Side-chain swaps in a nanobody against a thioredoxin domain-containing protein

The target was a thioredoxin domain-containing protein from Pentapetalae.

Target sequence: MESNLEEGIKSKVLNVDSVESWDSCFNQATSQGSPIVVHFTASWCMPSVAMNPIFEELASTYTDVLFLTVDVDEIKVN

Starting nanobody, numbered sequentially along the chain: DVQLVESGGGLVQPGGSLRLSCAASESISGIRYLAWYRQGPGEQRELVAVIARSGTINYADSVKGRFTISRDNAKNMVYLLMSNLRPEDTAVYYCNRNYYTPWGQGTQVTVSS

Predicted structure:
């Protein structure tokens, strides 16, 4: 159960952890006609970590835009 | 649905030490980033320390060498050990998983002679 409120707050940001998930998100954006905004984050980059909650808020506000996060620490390398 | 509760704040003299605790309502082992933030009087909230699920740790320049973040997945606890405290470390300190979670009430740290 991922909710802090009865209404069930859920992230609107898509997490990209592979080339496959990147391709899937790009195909979604193309089919929807939505622009994409990408945020790169890593634990070794403090400004990028501090931006994460702000990025989530933007995604909740601008629902016509596809917001993607790429977590460099979690990327699967072939 | 993960709730994080901060504790361990107090009044301390410059040069002193304090350990803050953050109790999680459920398992933290899968949480990608756990972090401590602080907000001083009249200031914006700033990121102080982060610990990733991988074990990678990073700190704000202002606290490097003085603060230590750690996590105990078995106890669902995150800690911030603060050493050599300075008056500018005075703030309300917050624990968060960096996104998806409303901010808690925080714990007040006051460094004063």

Every structure and binding effect here was computed rather than measured.

Design 1 made the swap N98T in the binder's CDR3, where N98 hydrogen-bonded to the backbone of target V49. Introduced into the starting nanobody, the swap was predicted to impair binding and was dropped. No reliable pose emerged, but the shorter, branched threonine may have been unable to reach that backbone.

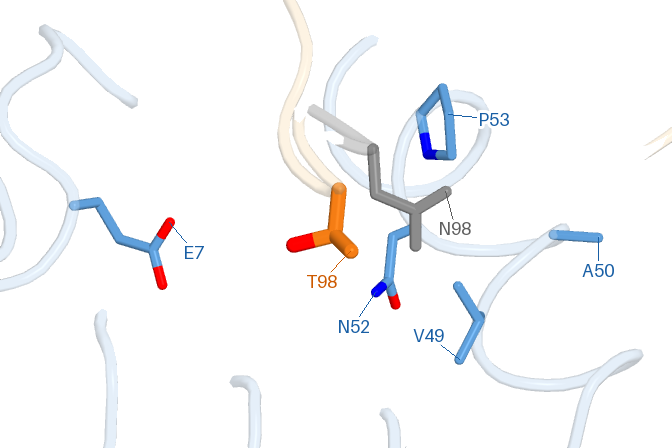
Binder N98T near target V49, A50 and N52, with the old side chain gray, the new one orange and target residues blue. The close-ups each come from a single predicted structure, whose polar contacts are dashed; the text counts only contacts that most of the models share.

Design 2 was R32Y/A52R. Binder R32, in CDR1, hydrogen-bonded to target N15, formed a salt bridge with D71 and lay against E74; binder A52, in CDR2, grazed target S43. The modelled hold was looser, and the pair was discarded. With the pose uncertain, neither swap could be singled out.

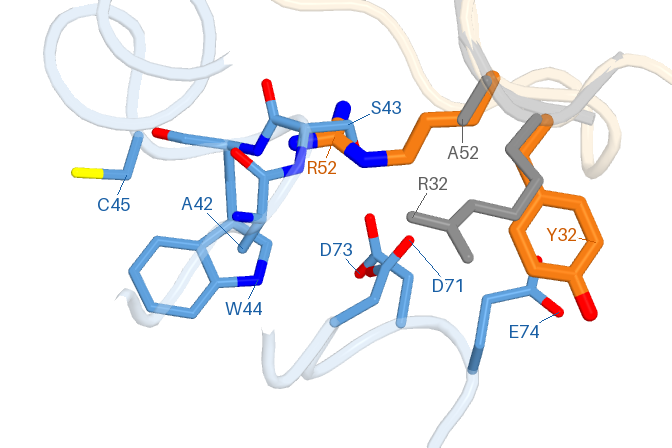
R32Y/A52R laid onto the earlier pose, near target S43, D71 and E74.

Design 3 was N58D/T101S. Binder N58, in CDR2, hydrogen-bonded to the backbone of target S43 and W44 and rested against W44 and M46; binder T101 had no lasting contact. Predicted binding trailed that of the working design, which stayed unchanged. The variant could not be placed reliably. Aspartate cannot donate hydrogen bonds as asparagine does, though T101S may also have mattered.

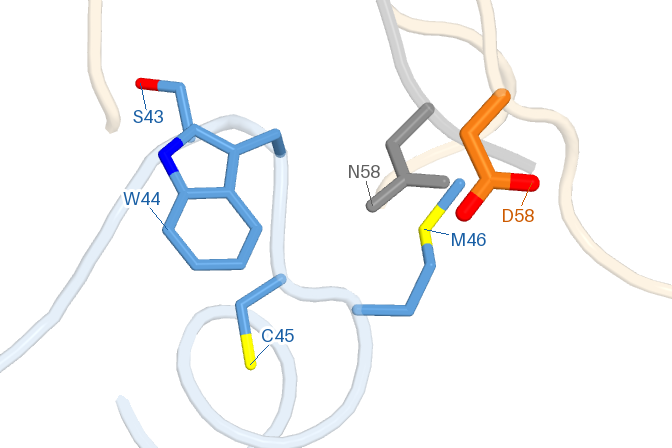
N58D beside target S43, W44 and M46.

Design 4 made R53H in CDR2, where the arginine formed a salt bridge with target E74. In the working design, the swap left computed binding about the same and was not kept. Histidine only brushed target E74, and binder R32 lost its packing there. The salt bridge therefore seemed dispensable.

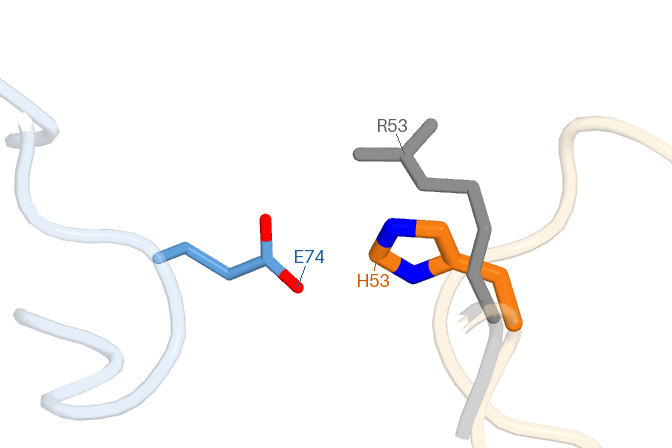
R53H beside target E74.

Design 5 was V50S/R97N. Binder V50, in CDR2, sat against target V49, while binder R97 had no steady partner. The predicted hold was neither tighter nor looser, and the pair was set aside. Serine scarcely reached target V49. Binder N98 and Y100 gained packing against target N52 and I9, respectively, while binder Y99 left target E56, so gains may have offset losses.

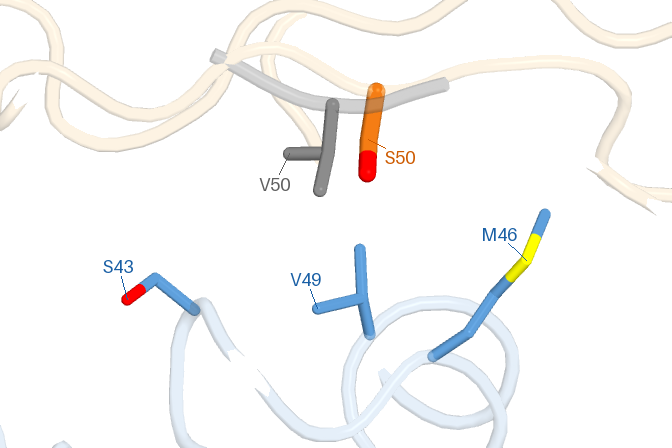
V50S near target S43, M46 and V49.

Design 6 was N58M/Y100L, replacing the asparagine bonded to the target's S43 and W44 backbone and a CDR3 tyrosine lying against target S11 and E56. Modelled binding fell short of the working design's, and neither swap was retained. There was no dependable pose; losing polar groups at either site was a possible cause.

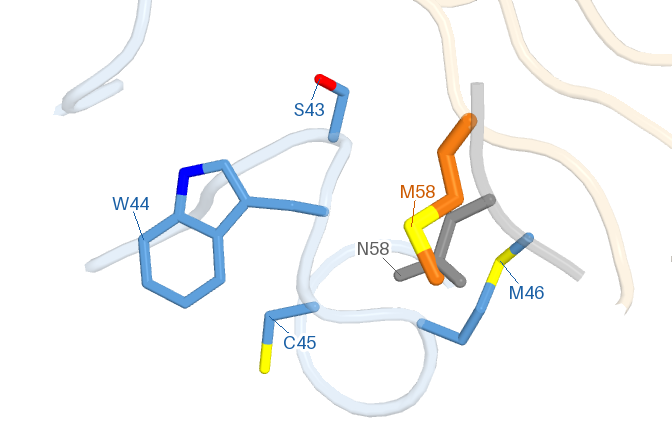
N58M beside target S43, W44 and M46.

Design 7 made Y100H, at the same tyrosine against target S11 and E56. The swap was predicted to boost binding, and this variant became the working design. Histidine kept the same partners, so the contacts did not explain the gain. A smaller polar ring may have better suited the neighboring hydroxyl and carboxylate.

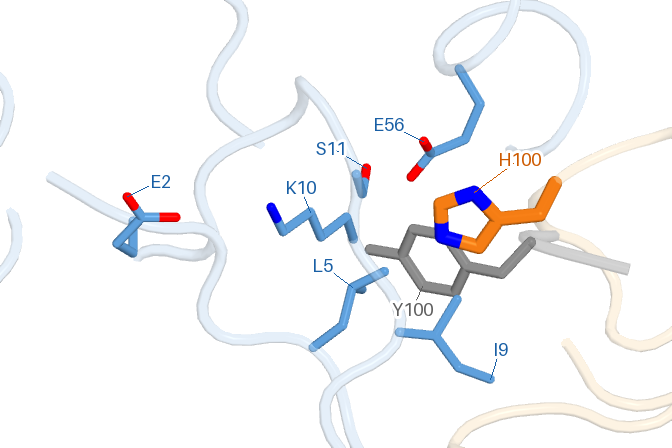
Y100H near target I9, S11 and E56.

Design 8 made I31L at a CDR1 position with no persistent target contact. The computed hold loosened, so isoleucine stayed. No trustworthy pose was available to explain this, although the altered branching might have affected the loop's shape.

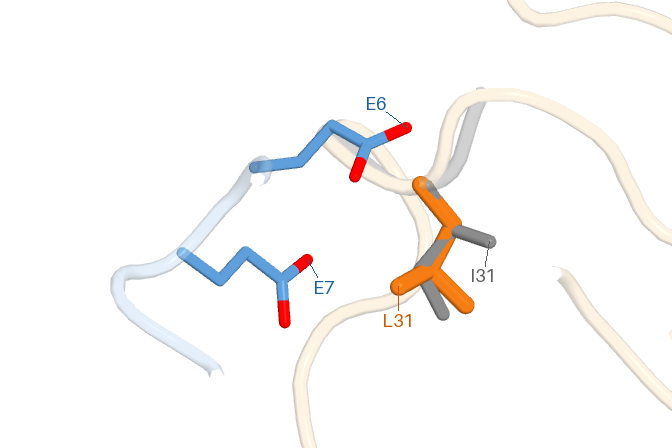
I31L laid onto the earlier pose, near target E6 and E7.

Design 9 was G30R/R53N. Binder G30, in CDR1, had no steady contact, and binder R53 paired with target E74. Predicted binding trailed far behind that of the working design, and both swaps were dropped. The pose was unresolved. Since R53H had given up the salt bridge harmlessly, suspicion fell on arginine at 30, asparagine specifically at 53, or their combination.

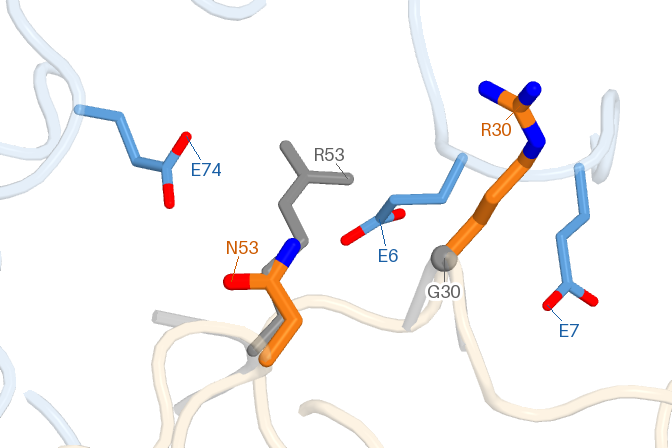
G30R/R53N laid onto the earlier pose, near target E6, E7 and E74.

Design 10 was R32L/R53Y. Binder R32 hydrogen-bonded to target N15 and leaned on E74, the salt-bridge partner of binder R53. Together the swaps were predicted to impair binding severely, and they were discarded. No clear pose resulted. Placing large uncharged groups where both arginines had met an acidic residue may have been costly.

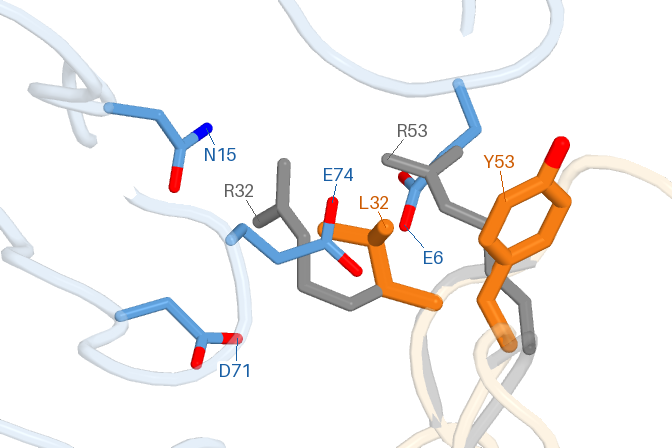
R32L/R53Y laid onto the earlier pose, near target N15, D71 and E74.

Design 11 was A52S/N58Y. Binder A52 skimmed target S43, while binder N58 bonded to that residue's backbone and touched target M46. The modelled hold was far looser, and the pair was rejected. The geometry remained uncertain. Every replacement of binder N58 had now fared worse, suggesting that its small amide suited the site, but each had come with another swap.

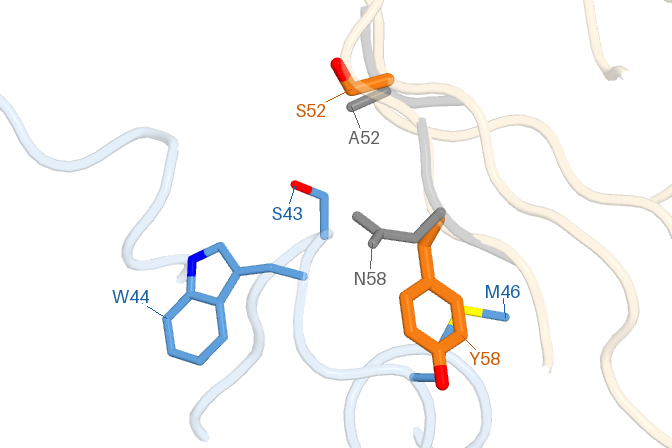
A52S/N58Y laid onto the earlier pose, near target S43, W44 and M46.

Design 12 made S27A at a CDR1 position without a stable target contact. Computed binding resembled that of the working design, so serine was retained. Alanine found no partner either, and new packing between binder Y99 and target I9 apparently added little.

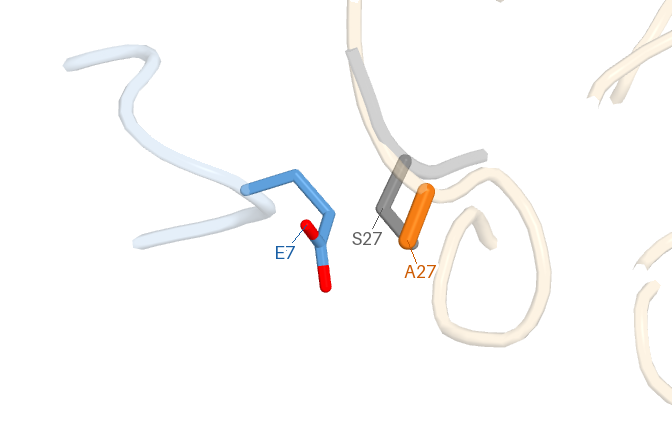
S27A shown with target E7.

Design 13 was G30D/R32G. Binder G30 had no regular partner, and binder R32 bonded to target N15 and lay against E74. Added to the working design, the pair boosted predicted binding and was carried forward with Y100H. The pose shifted: binder D30 grazed target E74, and the backbone of binder G32 hydrogen-bonded to it. Binder Y33 traded hydrogen bonds with target D71 and the S43 backbone for one with T41, and gained packing against T41 and A42. Binder T56 left target S43. Glycine may have allowed a fit that bulky tyrosine or leucine had not, although its effect was never separated from that of G30D.

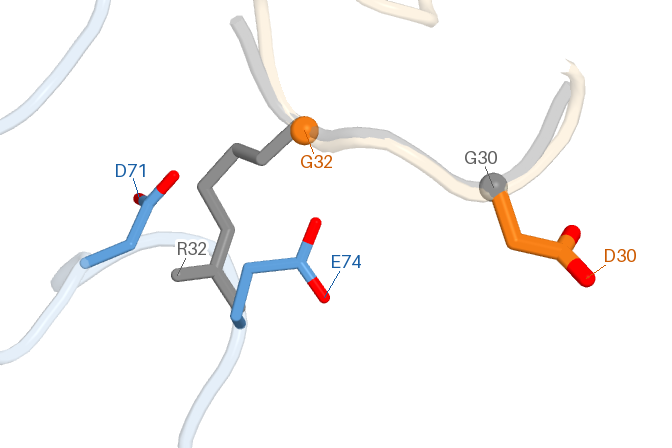
G30D/R32G near target D71 and E74, with the old binder laid onto the new pose.

Design 14 was G32Q/Y33T. Binder G32 made the backbone bond to target E74; binder Y33 hydrogen-bonded to target T41 and N52 and nestled against T41, A42, S43 and V49. The expected hold was much looser, and neither swap was kept. No pose could be assigned with confidence. Threonine probably could not span the tyrosine's site, and glutamine may have restored unwelcome bulk.

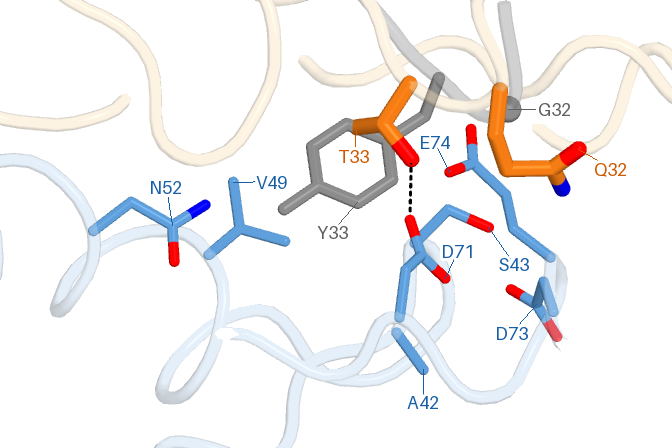
G32Q/Y33T near target A42, S43, V49, N52 and E74.

Design 15 made Y99H in CDR3. In the shifted pose, this tyrosine lay against target N15, D17 and D71 and hydrogen-bonded to the V16 backbone. Predicted binding fell far below that of the working design, so tyrosine stayed. Histidine bonded to and touched only target N15. The pose moved again, and binder Y33 lost target T41 and A42, suggesting that the longer reach of binder Y99 had helped seat CDR1 as well.

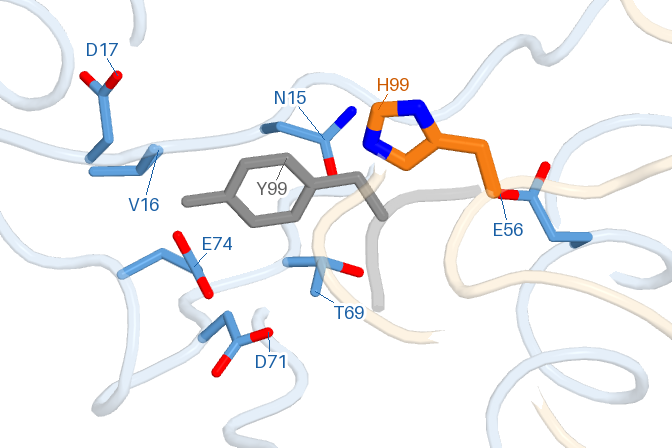
Y99H near target N15, V16, D17 and D71.

Design 16 was I31L/P102Y. Binder I31 now lightly touched target E74, and binder P102, in CDR3, just reached target I9 and K10. Swapped into the working design, the pair was predicted to strengthen binding and was kept. Binder Y102 lay along target G8, I9 and K10, while binder L31 had no steady contact. Binder Y99 gained packing against target V16 and T69 and a hydrogen bond to the D71 backbone; binder G32 lost its bond to target E74. The broad new ring was a plausible contributor, but P102Y was never tried alone, and I31L had been tested singly only before the pose shifted.

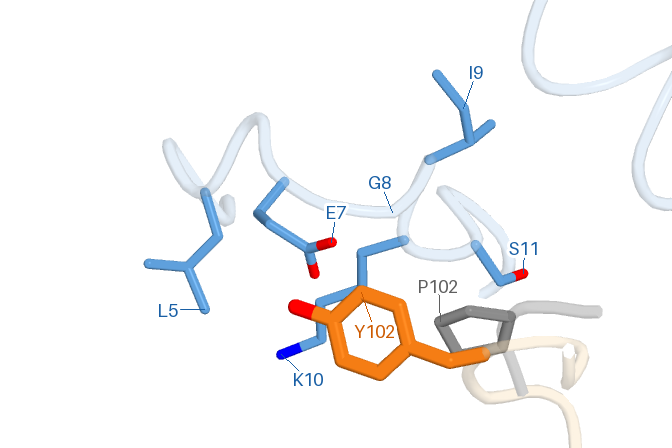
P102Y beside target G8, I9 and K10.

Design 16 was the best overall, with far better predicted binding than the start and a confidently modelled interface. It carried G30D/I31L/R32G/Y100H/P102Y.

Final sequence: DVQLVESGGGLVQPGGSLRLSCAASESISDLGYLAWYRQGPGEQRELVAVIARSGTINYADSVKGRFTISRDNAKNMVYLLMSNLRPEDTAVYYCNRNYHTYWGQGTQVTVSS

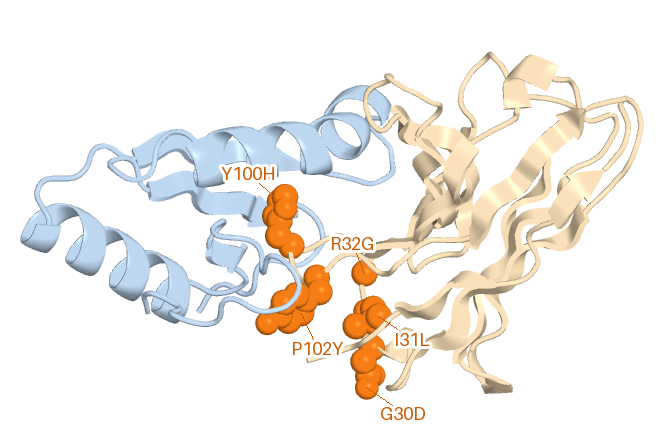
The final complex, with the target pale blue, the binder pale orange and side chains that differ from the start as orange spheres.

For this target, the predictions favored rings that could both pack and hydrogen-bond. These were tyrosine at binder 33, spanning target T41 to S43, V49 and N52; tyrosine at binder 99, against target N15 to D17 and T69 to D71; and histidine at binder 100, bonding to target E56 and T69. Tyrosine at binder 102 extended the interface over the target's G8 to K10 loop.

The target's helical face was met mostly by nonpolar and aromatic side chains. Binder L47 and V50 covered target M46 and V49, although V50S had been tolerated in an early pair. The framework's Y37, R45 and W103, never varied, surrounded target P53. Binder N98 hydrogen-bonded to target D71, and binder R53 paired with target E74.

The predictions also favored keeping asparagine at binder 58 and 98, and combining glycine at 32 with aspartate at 30. They argued most directly against histidine at 99, threonine at 98 and I31L on its own. On evidence from paired swaps only, they disfavored larger uncharged residues at 32 and a short side chain at 33.